A methionine on a helix of the target, an SMI1/KNR4 family protein, lay at the heart of this binding site. Acidic residues and a loop phenylalanine sat close by, and further loops offered a mixture of nonpolar and charged side chains.

Target sequence: MNSFCKIKTFLSIDKKYLFCNCCLSFGKIIVGDYEQIMLASTLKMSLEDLLIKLKHYKLICIDEQNLEEIFDSISNDISNSCLPTFIESFDGDFGILCCINKKEFLIVKRWQDSDLIKIEISKNTYIGLISDALNEIPI

Starting minibinder, 80 residues long: SLSNKELTKKEIKEIYIERLTKMLKIVKDQLKEIEKDLKKAQEEYGEESEESLQLKKEKNIIKRAFEGFKGELLKTKAQL

In silico complex, binder last:
């Protein structure tokens, strides 16, 4: 499975500002709205905050039959999300990292959808993916 | 090293608030600058000129960033 954070940066017309697009790609699954244009400094800070959060994040073990209930209880506070926050590309989306049957997942609910998306990815691989994305931002 | 100290939840939020505050000031200044450039372009080239429409689009991107930092700052402070 090819997983990466897709980032493009470009300058404003007078070259005073750096803009960007961003989404997360997990094989055929896309999380985020790549077409939303953001200030690159906003994305940088969102990703830096996410890395700090992930490094302190304790992976919980969940029985799959309880997954939806536990997800709903955690998702009442956006600060609990394992997706980038306060940027337009991920607005309305929520994610958690968990362990189900000895395998690690990123569980995502997109704002448009009612169903949970299960993405098999380890916490360390996800941290690496976010860290790599942060290094792609030239500021 | 001493730089690897474990941080409490409160300390993490305080650091985040400081970072948000610094970024909010920077983006606020950027918003003031592009608003000035836009007004100047509208007076010089007209409101419907290519120059004015592009600057308005870019101003809206910076304004959304400002509102994002402001909203997150207020929310984070409320959690202390």
């Amino acid at each position: 499975m090819n997983s990466f954070c897709k980032i493009k940066t470009f300058l404003s017309i007078d070259k005073k500002y750096l803009f960007c697009n961003c989404c997360l790609s997990f094989g055929k699954i896309i999380v985020g709205d790549y077409e939303q244009i953001m200030l690159a400094s906003t994305l940088k800070m969102s990703l830096e905050d996410l890395l700090i959060k992930l490094k302190h994040y304790k992976l919980i073990c969940i029985d799959e039959q309880n997954l939806e209930e536990i997800f709903d209880s955690i998702s009442n506070d956006i600060s609990n999300s394992c997706l980038p926050t306060f940027i337009e590309s991920f607005d309305g989306d929520f994610g958690i990292l968990c362990c189900i049957n000895k395998k690690e997942f990123l569980i995502v609910k997109r704002w448009q959808d009612s169903d949970l998306i299960k993405i098999e990815i380890s916490k360390n691989t996800y941290i690496g993916l976010i860290s790599d994305a942060l290094n792609e931002i030239p500021i | 090293s001493l730089s690897n100290k474990e941080l409490t939840k409160k300390e993490i939020k305080e650091i985040y608030i400081e970072r948000l505050t610094k970024m909010l000031k920077i983006v606020k200044d950027q918003l003031k600058e592009i608003e000035k450039d836009l007004k100047k372009a509208q007076e010089e080239y007209g409101e419907e000129s290519e120059e004015s429409l592009q600057l308005k689009k870019e101003k809206n991107i910076i304004k959304r960033a400002f509102e994002g930092f402001k909203g997150e700052l207020l929310k984070t402070k409320a959690q202390l």

The binder laid two helices across the site, the first covering that methionine, target Met45. Each round edited the binder that was the running best at the time. All structures and outcomes here came from computation, and none was measured.

## Round 1: Position 14

The first edit was glutamate 14 to lysine, at a helix 1 position with no stable target contact. It was predicted to be neutral and was not kept. Lysine found no partner either, which probably explains why the charge reversal mattered so little.

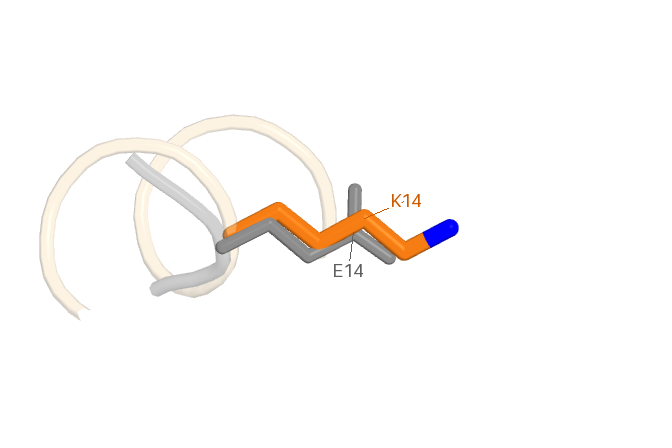
Glutamate 14 to lysine, with the old side chain gray and the new one orange; target residues, blue in close-ups, are too distant to appear. Each close-up shows one of several predicted models, with close polar atoms joined by dashes; the description keeps to bonds found in a majority of the models.

## Round 2: Positions 65, 69 and 72

Helix 2 took three edits: alanine 65 to lysine, phenylalanine 69 to leucine and glutamate 72 to histidine. On the target, the alanine had touched Leu39, the phenylalanine Thr42, Met45 and Phe86, and the glutamate Phe86.

Predicted affinity fell, and the edits were dropped. In a shifted pose, Lys65 formed a salt bridge with target Glu88 and His72 stayed on target Phe86, while Leu69 had no lasting contact. Fitting a long lysine into an alanine's space may have displaced the helix.

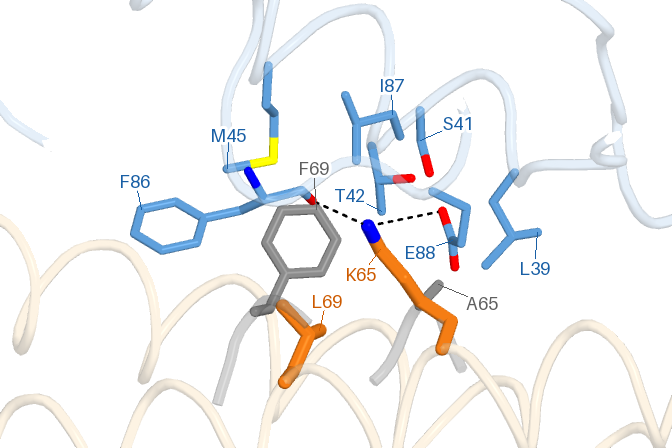
Alanine 65 to lysine and phenylalanine 69 to leucine, near target Leu39, Thr42, Met45, Phe86 and Glu88.

## Round 3: Positions 19 and 61

Arginine 19 to lysine was paired with isoleucine 61 to leucine. Arg19, on helix 1, had rested on target Met45 and formed a salt bridge with Glu48; Ile61, on helix 2, had met target Phe19, Ile37 and Met38.

The calculation strongly disfavored the pair. Lys19 only grazed target Asp49 and Ile52, and Leu61 lost target Met38. Lysine keeps the charge but lacks arginine's broad guanidinium group, a plausible cost, although either edit could have been responsible.

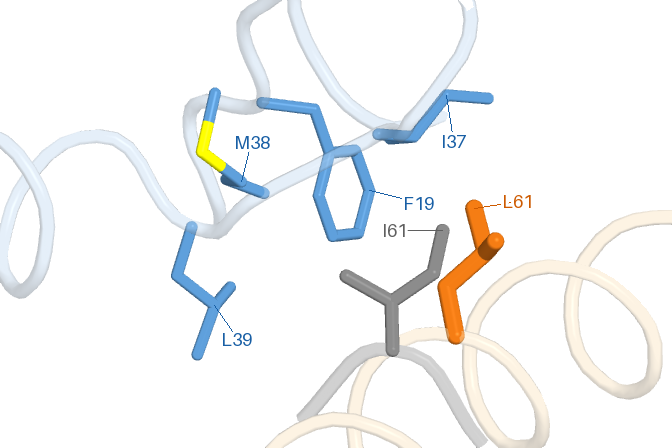
Isoleucine 61 to leucine, beside target Phe19, Ile37, Met38 and Leu39.

## Round 4: Positions 19, 27 and 30

The edits were arginine 19 to tryptophan, valine 27 to alanine and glutamine 30 to serine. Along helix 1, Arg19 had engaged target Met45 and Glu48, Val27 target Leu39, and Gln30 target Tyr17.

Predicted affinity decreased sharply. The binder could not be placed reliably, so its new contacts were unknown. Removing a salt bridge while shortening two packing side chains may have left the helix too little support.

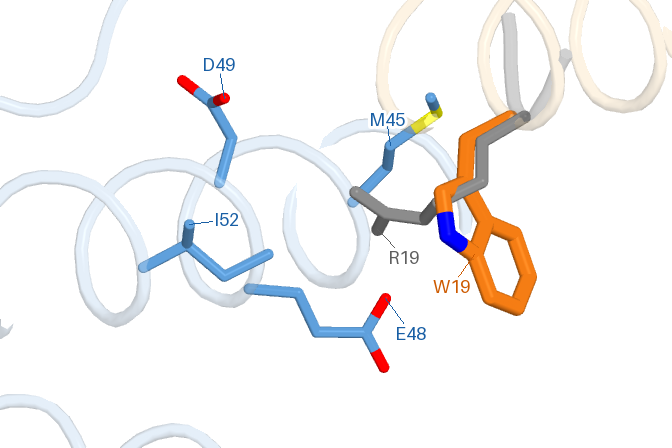
Arginine 19 to tryptophan, overlaid on the earlier pose with target Met45, Glu48, Asp49 and Ile52.

## Round 5: Position 58

Glutamate 58 to histidine altered a helix 2 residue that lay against target Ser12, Ile13 and Phe19 and hydrogen-bonded to the Ile13 backbone, close to the like charge of Asp14.

Predicted affinity was much lower. His58 retained target Ser12 and Phe19 but lost both interactions with Ile13. The glutamate's hold on this loop apparently outweighed any charge repulsion.

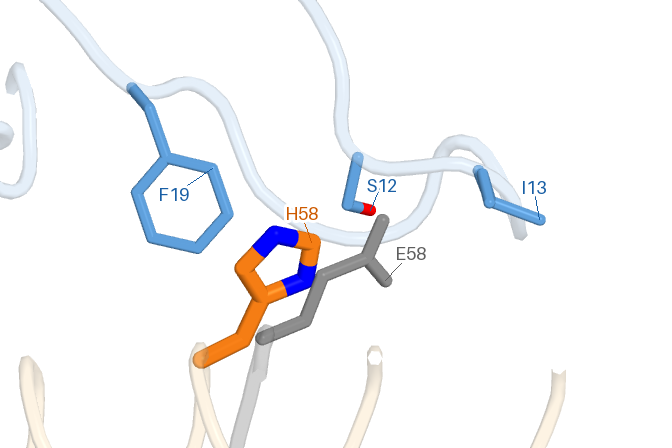
Glutamate 58 to histidine, with target Ser12, Ile13 and Phe19.

## Round 6: Positions 12, 33 and 61

This round combined isoleucine 12 to valine, glutamate 33 to phenylalanine and isoleucine 61 to glutamate. On helix 1, Ile12 had touched target His56 and Glu33 had paired with target Lys16. Ile61 had covered the nonpolar patch around target Phe19.

The set was predicted to be highly deleterious, and no dependable pose emerged. Losing a salt bridge and pressing a carboxylate against nonpolar surface were both plausible causes.

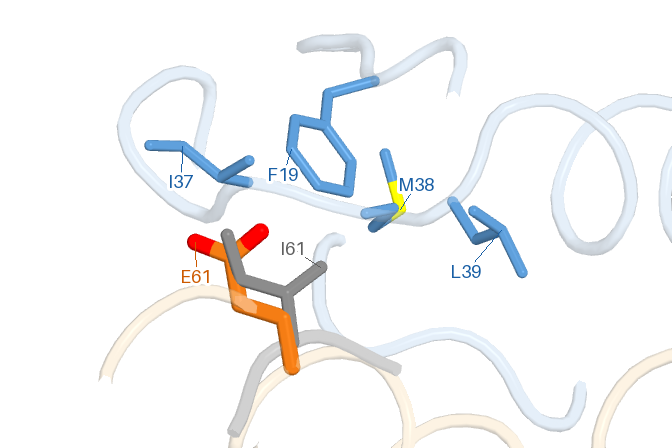
Isoleucine 61 to glutamate, overlaid on the earlier pose with target Phe19, Ile37, Met38 and Leu39.

## Round 7: Positions 19 and 34

Arginine 19 to methionine came with isoleucine 34 to tyrosine. The arginine had contacted target Met45 and Glu48, and the isoleucine, further along helix 1, target Tyr17.

Predicted affinity fell steeply. The binder moved, with Met19 against target Met45 and Asp49, and Tyr34 against target Tyr17. Methionine cannot form a salt bridge, and the larger ring may have added to the disruption.

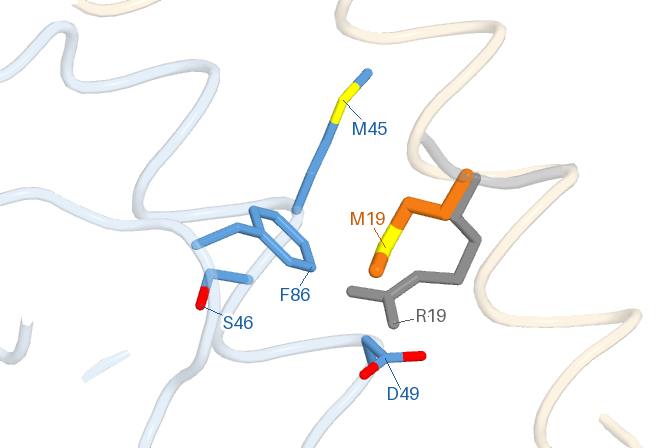
Arginine 19 to methionine, with the old binder overlaid on the new pose near target Met45, Ser46, Asp49 and Phe86.

## Round 8: Position 34

With the starting design still the running best, isoleucine 34 to phenylalanine changed a neighbor of target Tyr17.

The edit was disfavored by the calculation. Phe34 still reached that tyrosine, but binder Ile62 no longer did, and binder Val27 and Glu33 lost their partners. Although contacts formed elsewhere, the ring seemed too bulky for the local fit.

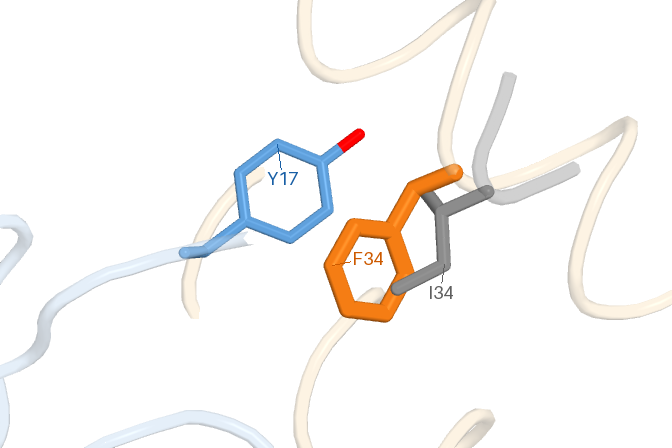
Isoleucine 34 to phenylalanine, next to target Tyr17.

## Round 9: Positions 16, 51 and 61

The edits were tyrosine 16 to leucine, glutamate 51 to asparagine and isoleucine 61 to arginine. Tyr16, on helix 1, had touched target Met45, Asp49 and Phe86. On helix 2, Glu51 had no regular partner, and Ile61 met target Phe19, Ile37 and Met38.

Predicted affinity rose, and this variant became the running best. Leu16 settled against target Asp49 and Lys53, Asn51 brushed target Ile13, and Arg61 kept target Phe19 and Ile37. Leucine may have fitted the target helix better, and removing Glu51 may have eased repulsion from target Asp14, but the effects could not be separated.

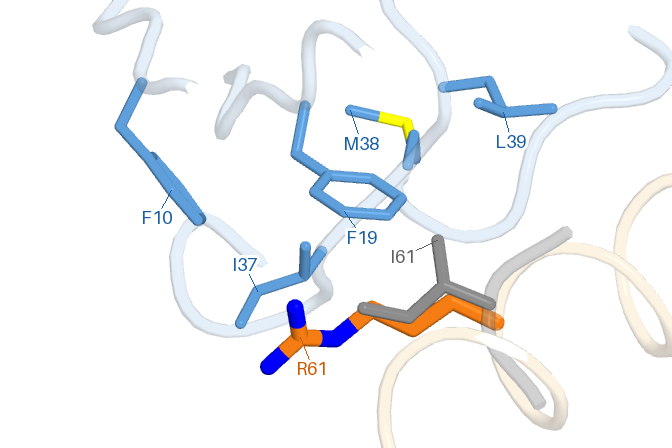
Isoleucine 61 to arginine, among target Phe10, Phe19, Ile37, Met38 and Leu39.

## Round 10: Positions 6 and 16

Glutamate 6 to aspartate accompanied leucine 16 to tyrosine. Glu6, in the binder's opening loop, had formed a salt bridge with target Lys58, while Leu16 lay on target Asp49 and Lys53.

The pair was strongly disfavored by the calculation. Asp6 preserved the bridge, whereas Tyr16 left target Lys53, touching Asp49, Ser79 and Phe86 and hydrogen-bonding to Thr85. The bulky tyrosine was thus the likelier cause despite its new contacts, though it was not tested alone.

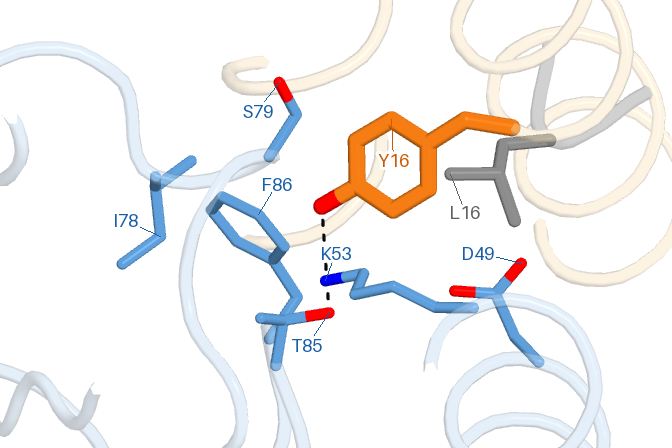
Leucine 16 to tyrosine, with target Asp49, Lys53, Ser79, Thr85 and Phe86.

## Round 11: Positions 19, 69 and 79

Arginine 19 to glutamate joined phenylalanine 69 to asparagine and glutamine 79 to histidine. Arg19 had by now bridged target Glu48 and Asp49 while touching Met45 and Ile52. Phe69 had contacted target Thr42, Met45 and Phe86, and Gln79, late in helix 2, target Asp77.

Predicted affinity was far lower, with no trustworthy pose to inspect. A glutamate facing two target acids was probably repelled, and the polar asparagine may have sacrificed nonpolar packing.

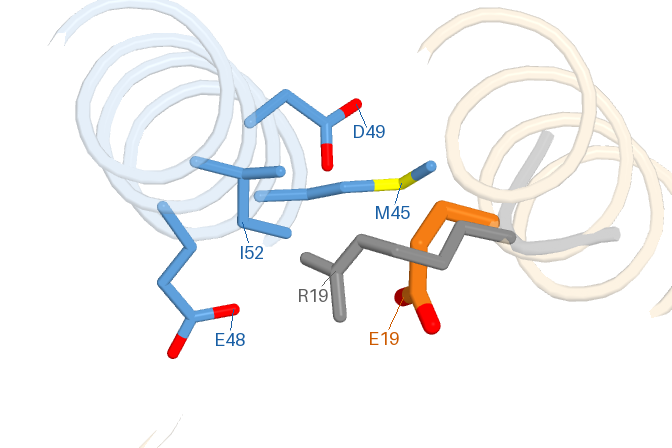
Arginine 19 to glutamate, overlaid on the earlier pose with target Met45, Glu48, Asp49 and Ile52.

## Round 12: Position 5

Lysine 5 to arginine changed a loop residue that only skimmed target His56. Predicted affinity was essentially unchanged, and lysine stayed. Arg5 made no persistent contact, suggesting that this peripheral side chain contributed little.

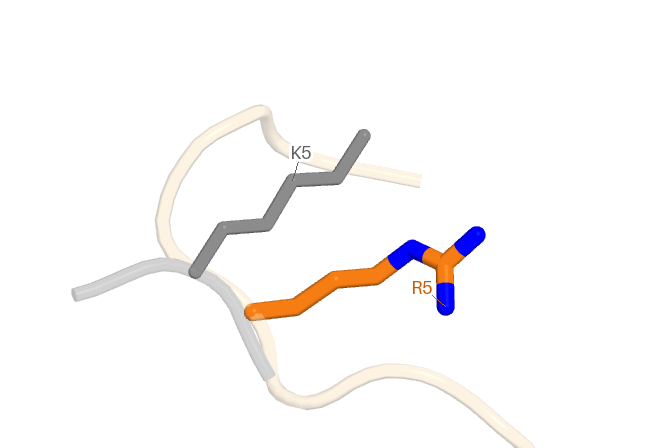
Lysine 5 to arginine, with no target residue near enough to draw.

## Round 13: Position 51

Asparagine 51 to arginine lengthened a side chain that had made only glancing contact with target Ile13.

The edit was predicted to be beneficial and entered the running best. Arg51 formed a salt bridge with target Asp14. As the sole edit it earned the credit, probably because its reach and positive charge suited an acid that also had binder Asp37 nearby.

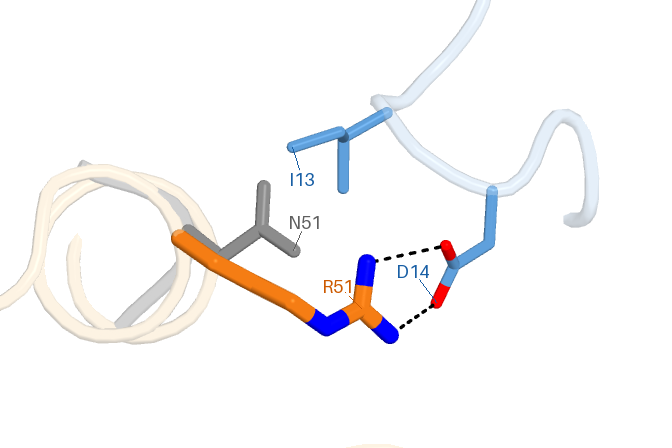
Asparagine 51 to arginine, beside target Ile13 and Asp14.

## Round 14: Position 7

Leucine 7 to phenylalanine enlarged a loop residue that leaned on target His56 and made a backbone hydrogen bond to it.

The edit was predicted to be neutral and was set aside. Phe7 stayed against the histidine without the hydrogen bond, and binder Arg19 slipped off target Met45. Any benefit from the ring may have been offset by those losses.

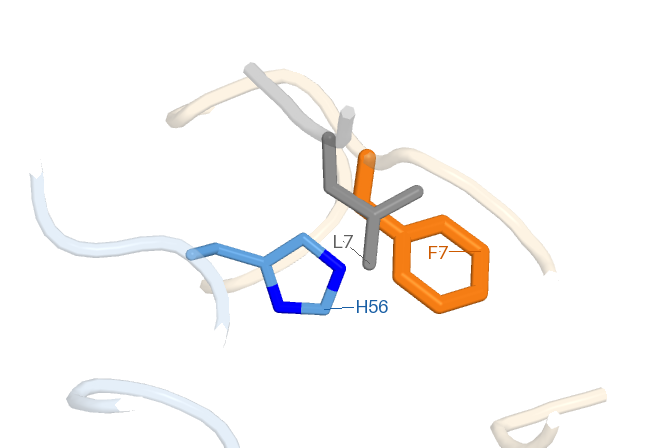
Leucine 7 to phenylalanine, next to target His56.

## Round 15: Positions 6 and 30

Glutamate 6 to glutamine was combined with glutamine 30 to glutamate. Glu6 had paired with target Lys58, and Gln30 had met target Tyr17 through packing and a backbone hydrogen bond.

Predicted affinity held about level, so the running best stood. Gln6 turned to target His56 and hydrogen-bonded to its backbone, while Glu30 kept only the packing. The new bond may have made up for what was lost.

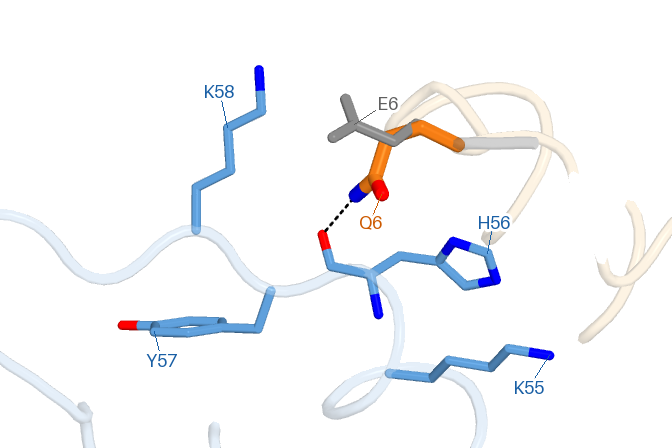
Glutamate 6 to glutamine, near target Lys55, His56, Tyr57 and Lys58.

## Round 16: Positions 61 and 69

The edits were arginine 61 to isoleucine and phenylalanine 69 to valine. Arg61 had rested on target Phe19 and Ile37, and Phe69 on target Thr42, Met45 and Phe86.

Predicted affinity increased, and both edits were carried forward. Ile61 regained target Met38, while Val69 touched only target Phe86. Binder Met23 now reached target Ser41 and Thr42, and binder Val27 target Leu39. Isoleucine plausibly suited the nonpolar patch, and the smaller valine may have let helix 1 settle closer, but neither edit was isolated.

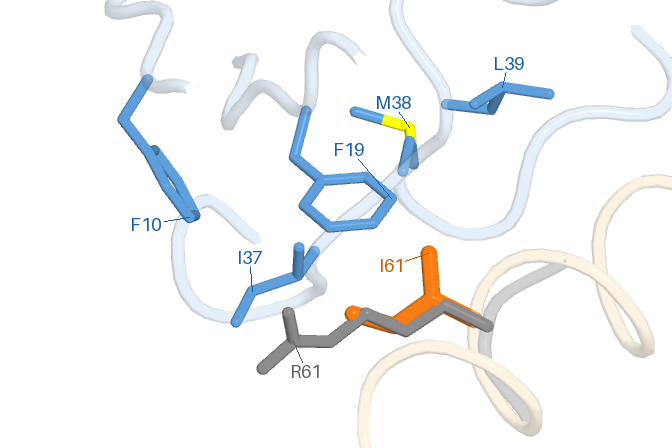
Arginine 61 to isoleucine, among target Phe10, Phe19, Ile37, Met38 and Leu39.

## Round 17: Positions 7, 51 and 64

Leucine 7 to phenylalanine came with arginine 51 to tyrosine and arginine 64 to lysine. The old residues had engaged target His56, Asp14 and Glu88, respectively.

The set was predicted to be neutral and was not adopted. Phe7 and Lys64 kept the same partners. Tyr51 lay against target Ile13 and Asp14 and hydrogen-bonded to the latter, perhaps substituting for the salt bridge.

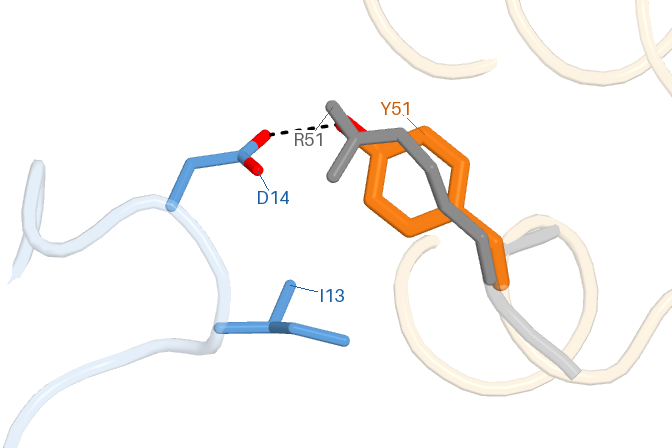
Arginine 51 to tyrosine, beside target Ile13 and Asp14.

## What the predictions favored

The best design overall came from round 16: SLSNKELTKKEIKEILIERLTKMLKIVKDQLKEIEKDLKKAQEEYGEESERSLQLKKEKNIIKRAFEGVKGELLKTKAQL

Its net edits were tyrosine 16 to leucine, glutamate 51 to arginine and phenylalanine 69 to valine. Its interface was modelled with confidence, and its predicted affinity was far higher than that of the start.

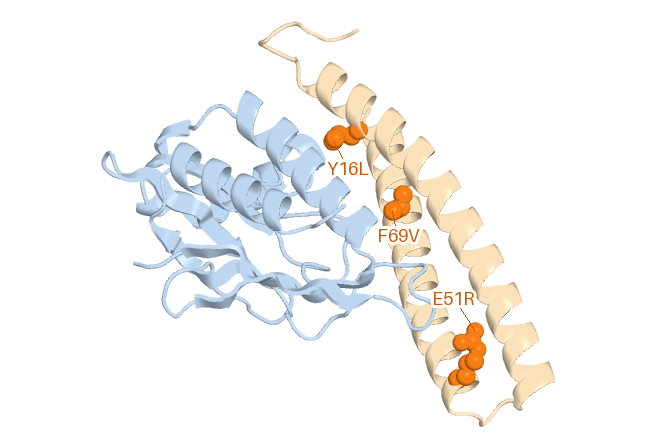
The whole final complex, with the target pale blue, the binder pale orange and side chains that differ from the start as orange spheres.

The predictions favored a nonpolar center flanked by matched polar groups. Binder Leu20, Met23 and Val27 covered the target surface from Leu39 to Met45. The preferred combinations added aliphatic side chains: Leu16 against target Asp49 and Lys53, Ile61 on target Phe19, Ile37 and Met38, and Val69 on target Phe86.

Single edits gave the clearest evidence. They favored binder Glu58 at the target Ile13 backbone, isoleucine over phenylalanine at binder position 34, and Arg51 reaching target Asp14, where tyrosine also appeared acceptable. Binder Arg19, facing target Glu48 and Asp49, also looked important: every variant lacking it was strongly disfavored, though each carried other edits. Binder positions 5, 7 and 14 tolerated the substitutions tried.

The calculation argued against histidine at binder position 58 and an aromatic ring at 34. Less directly, it argued against replacing Arg19 and against tyrosine at 16, glutamate at 61, lysine at 65 and asparagine at 69.